# Substitutions in a nanobody against a bulb-type lectin domain

The target is a bulb-type lectin domain-containing protein from a marine metagenome.

Target sequence: MANSIINSQGRSVLHIDSDDGAITLAELKATNEATVVSADIVEMFWQTATSIAIDRGGTEVHTFTGTGHWNLTAAGTVLSGTNTADIGINVSGDSYAIIVVHKQYTGG

Starting nanobody, numbered sequentially along the chain: EVQLVESGGGVVQPGGSLRLSCVASRITVSEYAFAWYRQTPGNQRDWLATIYKKGNLHYADSVKGRFTVSRDNAKNTVYLQMNSLRPEDTALYYCRDLINNYWGQGTLVTVSS

Co-folded model of the target and the binder:
Amino acid sequence: MANSIINSQGRSVLHIDSDDGAITLAELKATNEATVVSADIVEMFWQTATSIAIDRGGTEVHTFTGTGHWNLTAAGTVLSGTNTADIGINVSGDSYAIIVVHKQYTGG
Amino acid sequence: EVQLVESGGGVVQPGGSLRLSCVASRITVSEYAFAWYRQTPGNQRDWLATIYKKGNLHYADSVKGRFTVSRDNAKNTVYLQMNSLRPEDTALYYCRDLINNYWGQGTLVTVSS
Repeated sequence: MANSIINSQGRSVLHIDSDDGAITLAELKATNEATVVSADIVEMFWQTATSIAIDRGGTEVHTFTGTGHWNLTAAGTVLSGTNTADIGINVSGDSYAIIVVHKQYTGG
Repeated sequence: EVQLVESGGGVVQPGGSLRLSCVASRITVSEYAFAWYRQTPGNQRDWLATIYKKGNLHYADSVKGRFTVSRDNAKNTVYLQMNSLRPEDTALYYCRDLINNYWGQGTLVTVSS
């Protein structure tokens, strides 16, 4: 299954299935949402035979290996980077992830 | 050891074109995402464009429509075609393997009349 995005109000879920690529802030917009101006990665489940490297607008954020789960909201933080930039997904082999994203909008 | 070697930089007039090359050794360019960056003195490296494993392309707004990234798997080379060059494009240009975090040494582009 190729990478896919499920958008809802305030929240998006990214499904990574061995494809690399960029996910733009425009692609995170649900029907009837305002323009998305920033996006915070707040949770990630992953399983990879190699690695999954995440960037924000070309700036590296983190490289995940093995199998794991980070709930950054429970830790009171976000997976940091330039949160106004597009999300880059970089993979080299069989890689699966669920990435939970919280969004901010123009005017609020 | 992995090496990325940029070339094709030079002096060009405004409105001109250059094609930069990034030749990879000991890694296969079709197996990893590669990106181009540029840097001016005293500033951080700016991301310009990425070519992903499947050939999908992603560009910074500042270069969209003027720059095109591509690759030739037979030559194990990633390219940056730069058109409609402007003085503000003057910089040291680098290629980078986004997974393994290898960088080239850079190639200088000077745009001046």

All structures and binding effects here come from computation, not experiment.

## The CDR loops

The first variant, F34M+K54V+I99V, ranks better than the starting design. In the binder's CDR2, V54 gives up lysine's salt bridge to target D19 but still rests against it, and backbone hydrogen bonds appear from V54 to target D20 and from neighboring K53 to target S18. In CDR3, V99 keeps isoleucine's contacts with target N90 and V91, while position 34 makes no lasting contact either way. The new bonds may explain the gain, though no substitution can take sole credit. This becomes the current lead.

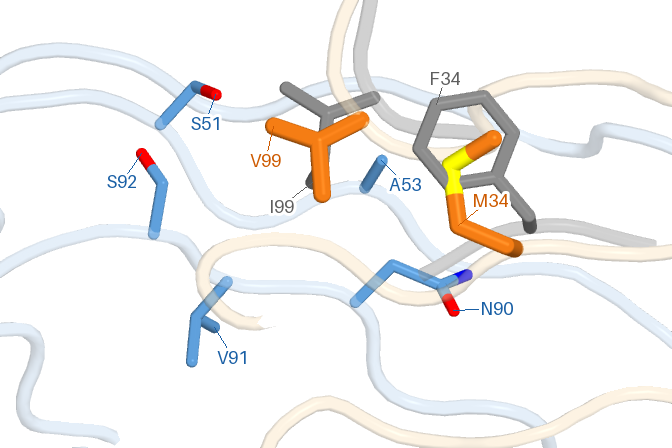
I99V and F34M near target N90, V91 and S92, with old side chains in gray, new ones in orange and target residues in blue. The close-ups each come from a single predicted structure, whose polar contacts are dashed; a bond that most other predictions lack is treated as absent in the text.

With E31Q+Y32I+R96F, the design ranks far worse, and the model cannot place it reliably. In the lead, CDR1's E31 only grazes the target, Y32 lies against target S92, and CDR3's R96 forms a salt bridge with target E60. Phenylalanine cannot pair with that acid, making it one plausible culprit.

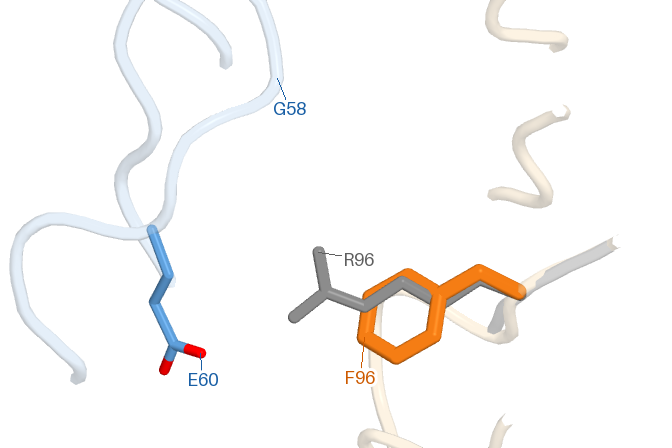
R96F laid onto the lead's pose, beside target G58 and E60.

H58Y+L98I is much less likely to bind, by the model. Like histidine, Y58 in CDR2 touches target A22 and D86 and hydrogen-bonds to D86. In CDR3, I98 meets target N90 just as leucine does. These contacts leave the drop unexplained.

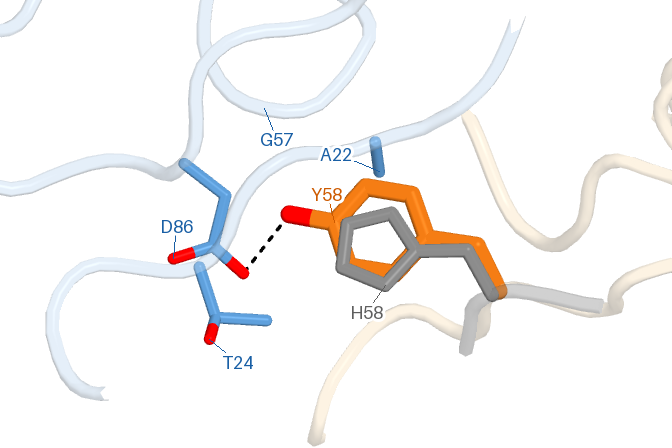
H58Y with target A22, T24 and D86.

Y52H+V99W ranks far below the lead and has no dependable pose. The binder's Y52, in CDR2, normally covers target D20, G21 and A22, where glycine's lack of a side chain lets a ring approach the backbone. Histidine offers less surface, while tryptophan may crowd target N90 and V91.

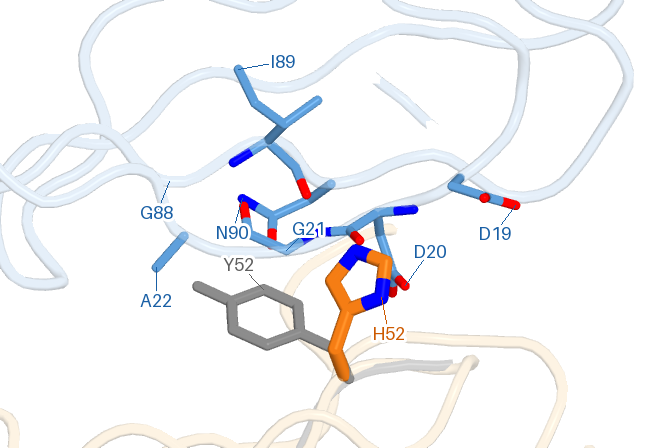
Y52H superimposed on the lead's pose, near target D20, G21 and A22.

Next, E31R+V99T ranks worse. R31 loses glutamate's faint contact with target V91 and S92, and T99 touches target S92 in place of N90 and V91. Threonine is shaped like valine but swaps a methyl for a hydroxyl, which may suit the nonpolar V91 less well.

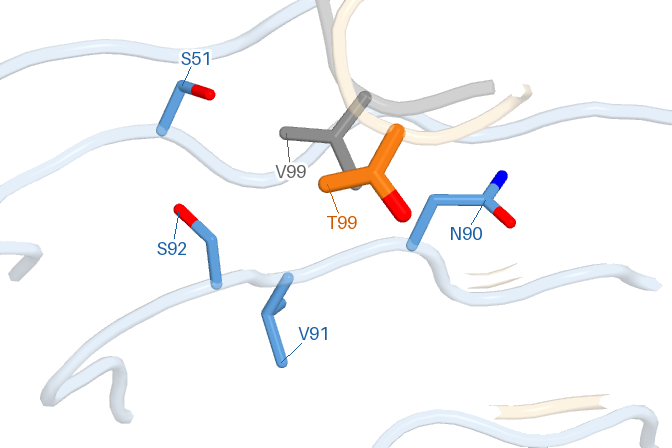
V99T beside target N90, V91 and S92.

## CDR2 and its neighbors

The model finds Y32H+Y52V far less likely to bind and settles on no trustworthy arrangement. Both binder tyrosines shrink, one beside target S92 and the other over target D20 to A22. Either change could leave a gap.

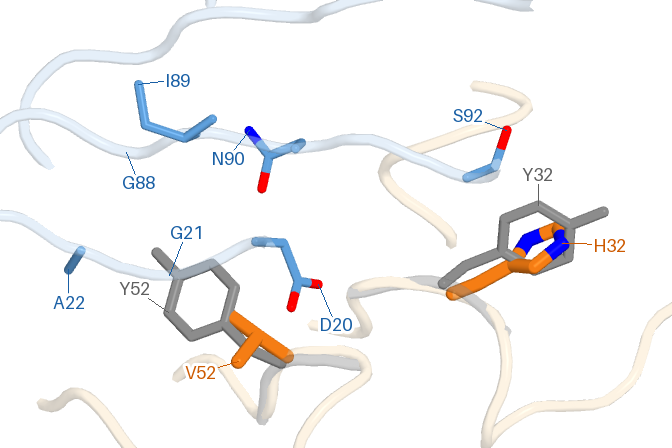
Y32H+Y52V overlaid on the lead's pose, with target D20, G21, A22 and S92.

K53Y alone ranks far worse, leaving the pose uncertain. The lead's lysine lies along target D20 and V91, and hydrogen-bonds to D20 and the backbone of target S18. A rigid, neutral ring is probably a poor stand-in for a flexible positive chain beside the acidic D19 and D20.

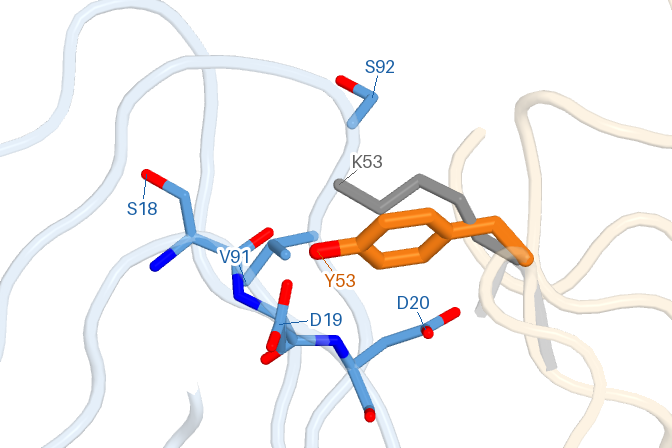
K53Y placed on the lead's pose, near target S18, D19, D20 and V91.

For Y52K+N101R, the ranking is again far worse, with no reliable placement. Positive charge might seem attractive near target D20 and E60, the latter just brushed by CDR3's N101. But lysine lacks the flat face that Y52 presents to the target, which may matter more.

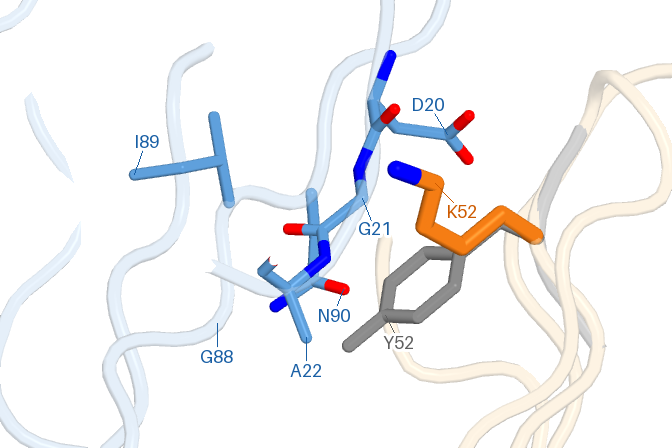
Y52K laid onto the lead's pose, by target D20, G21 and A22.

Y52W+V99R is much less likely to bind, according to the model, and its position is unresolved. Tryptophan keeps an aromatic face over target G21 but is wider than tyrosine, and arginine brings bulk and charge to valine's spot by target V91. Either could spoil the fit.

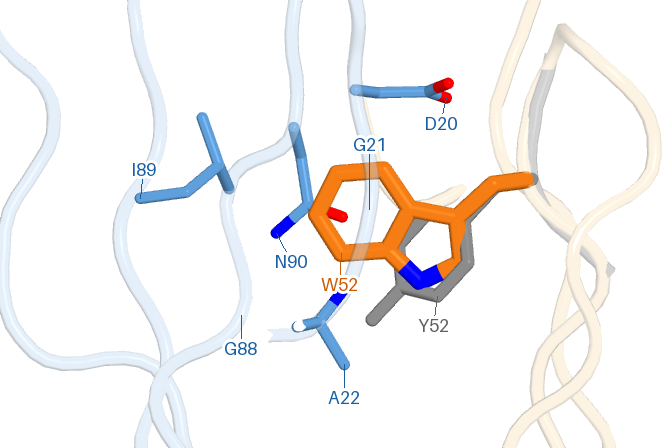
Y52W superimposed on the lead's pose, near target G21, A22 and N90.

## CDR3 and position 58

Tried by itself, L98I ranks worse. Both side chains touch target N90, but isoleucine branches closer to the backbone and may fit less comfortably. Since H58Y+L98I fell further, H58Y probably carried a cost of its own.

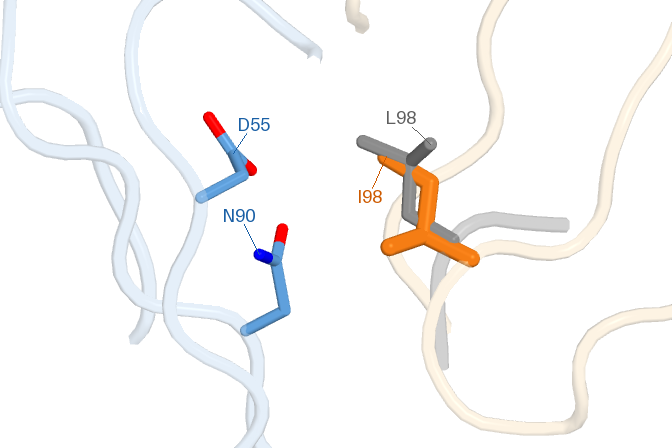
L98I with target D55 and N90.

H58W+N101S ranks far worse, and the model is unsure where it sits. The binder's H58 fits against target A22 while hydrogen-bonding to target D86, a job tryptophan may be too large for. The lead's N101 makes so little contact that serine is the weaker suspect.

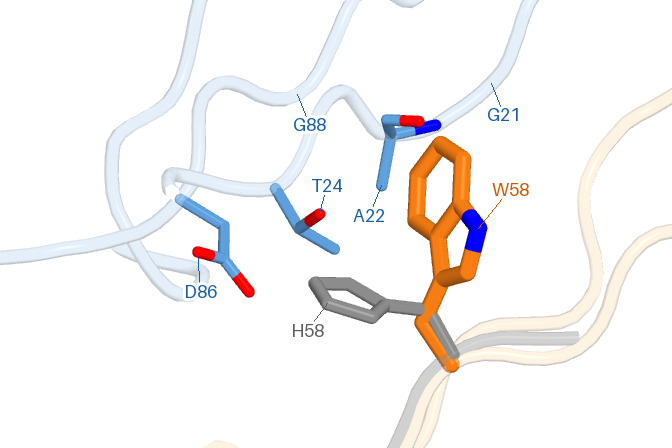
H58W overlaid on the lead's pose, beside target A22, T24 and D86.

N101Y ranks about level with the lead. Where asparagine only skims target E60, tyrosine settles against both E60 and target A53. The extra contact brings no clear predicted benefit, and the substitution is not kept.

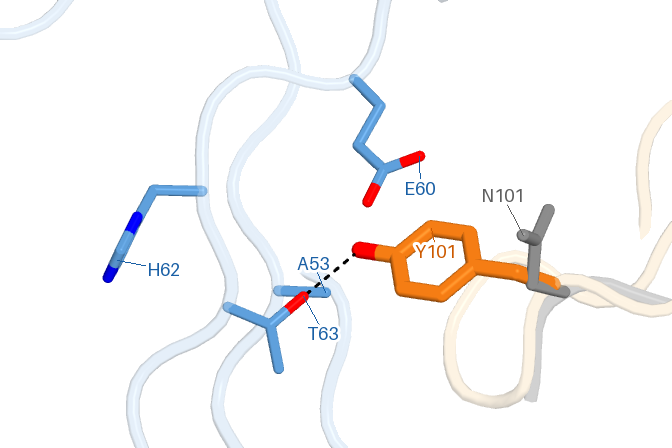
N101Y next to target A53 and E60.

R96A makes the binder far less likely to bind, by the model, with no convincing pose. Alanine has neither the reach nor the charge for a salt bridge to target E60. This single change suggests that the arginine is an anchor, and that losing it could account for the earlier drop with R96F.

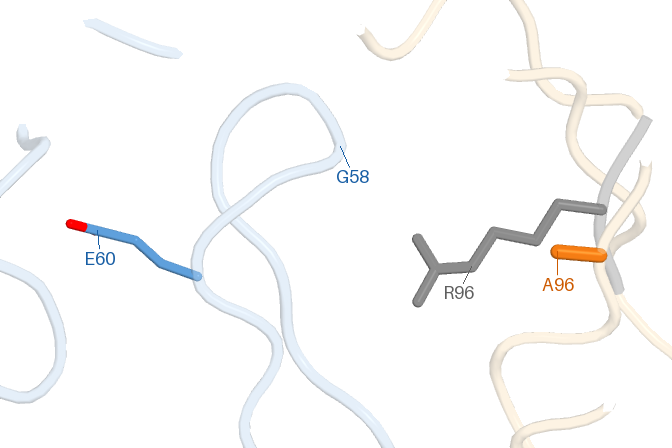
R96A near target G58 and E60.

## Position 52

On its own, Y52H ranks far worse and cannot be placed with confidence. So histidine needs no help from V99W to disrupt the model. Its smaller, more polar ring presumably cannot reproduce tyrosine's fit over target D20, G21 and A22.

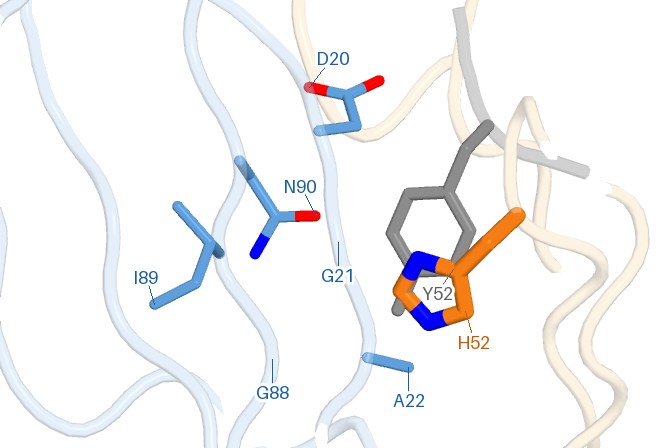
Y52H with target D20, G21 and A22.

Y52R also falls far down the ranking, without a settled pose. Arginine has a flat tip and a charge complementary to target D20, yet cannot replace tyrosine. This patch seems to depend more on a particular shape than on charge.

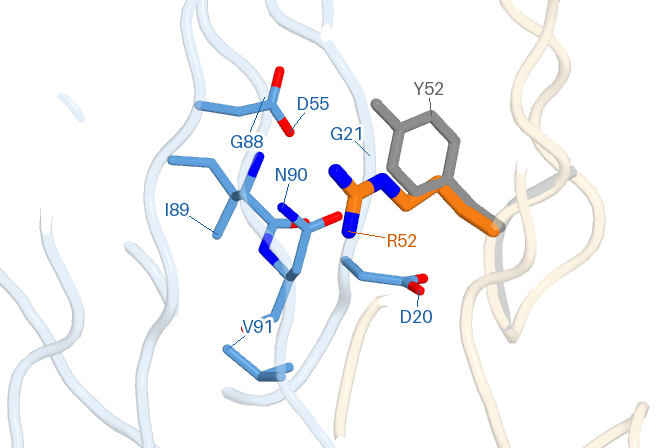
Y52R placed on the lead's pose, near target D20, G21 and D55.

## Around target D20 and N90

A33G+K53R is more likely to bind, by the model. R53 keeps lysine's hydrogen bonds to target S18 and D20 and adds one to the backbone of target V91, though it no longer nestles against D20 and V91. In CDR1, G33 still skims target D20 but loses alanine's light touch on target N90. Arginine's broad hydrogen-bonding tip may help, although glycine could contribute too. Both substitutions enter the current lead.

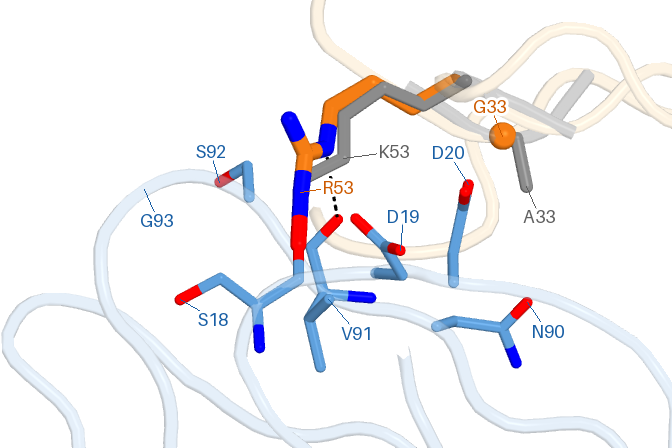
A33G+K53R with target S18, D19, D20, N90 and V91.

Adding L98M ranks better still, and this variant becomes the current lead. Methionine contacts target N90, as leucine and isoleucine do, so the contacts alone do not separate them. Its unbranched, flexible chain may adapt best to this surface.

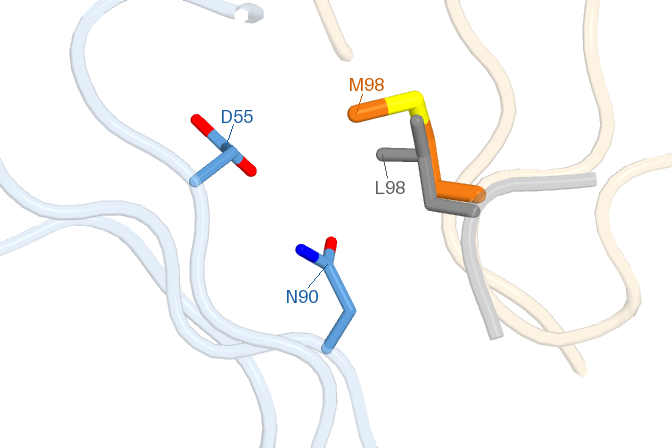
L98M beside target D55 and N90.

Y52H+V54S ranks far worse than this lead. H52 touches target D20 and G21 but loses tyrosine's contact with A22. S54 gains a hydrogen bond to the backbone of target D20 while giving up valine's contact with D19. Histidine's earlier showing makes it the likelier cause.

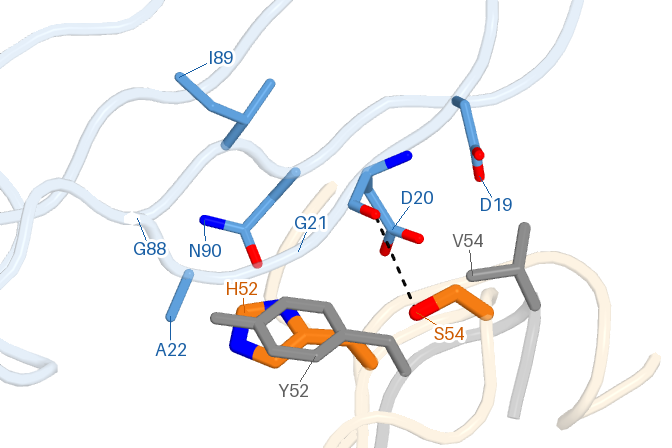
Y52H+V54S near target D19, D20, G21 and A22.

By the model, Y32P+Y52I is far less likely to bind, and no reliable pose emerges. Isoleucine removes the flat ring over target D20 to A22, while proline removes the one beside target S92 and may also distort CDR1.

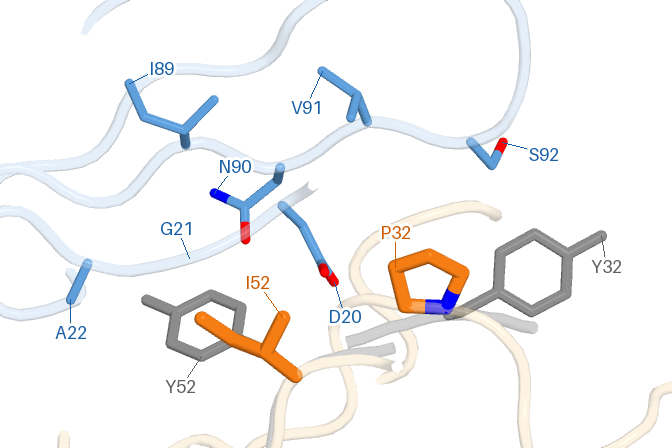
Y32P+Y52I laid onto the lead's pose, with target D20, G21, A22 and S92.

## The whole interface

The best design overall carries A33G+F34M+K53R+K54V+L98M+I99V. It ranks far better than the start, with a moderately confident predicted interface in which R53 also forms a salt bridge to target D19.

Final sequence: EVQLVESGGGVVQPGGSLRLSCVASRITVSEYGMAWYRQTPGNQRDWLATIYRVGNLHYADSVKGRFTVSRDNAKNTVYLQMNSLRPEDTALYYCRDMVNNYWGQGTLVTVSS

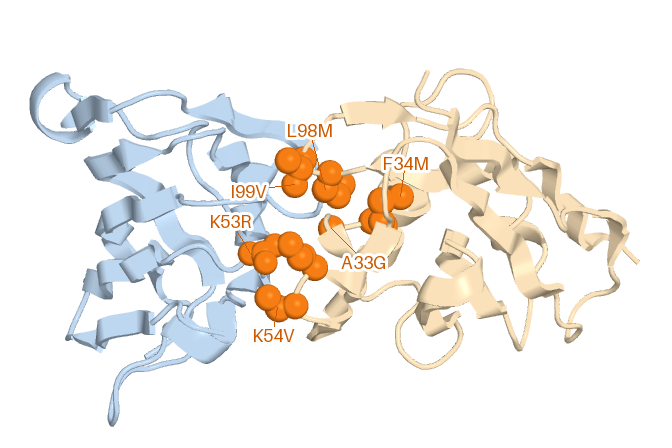
The final complex, with the target in pale blue, the binder in pale orange and side chains that differ from the start as orange spheres.

The predictions favor a binder that keeps tyrosine at 52 over target D20 to A22, arginine at 96 paired with target E60, and a compact histidine at 58 bonded to target D86. Beside the target's S18 to D20 loop, they favor a long, positive side chain at 53, with arginine and a neighboring V54 in the best design. Against target N90 and V91, the preferred side chains are nonpolar: flexible methionine at 98 and small valine at 99.

Binder Y32 covers target S92 and seems worth keeping, though it was never changed alone. Framework residues Y37 and W47 meet the target's G57 and G58 loop and were never varied. Position 101 accepts tyrosine without a clear gain.

The predictions argue against replacing Y52 or R96, putting tyrosine at 53, or using isoleucine at 98. Evidence from combined substitutions also discourages larger rings at 58 and bulky or polar side chains at 99.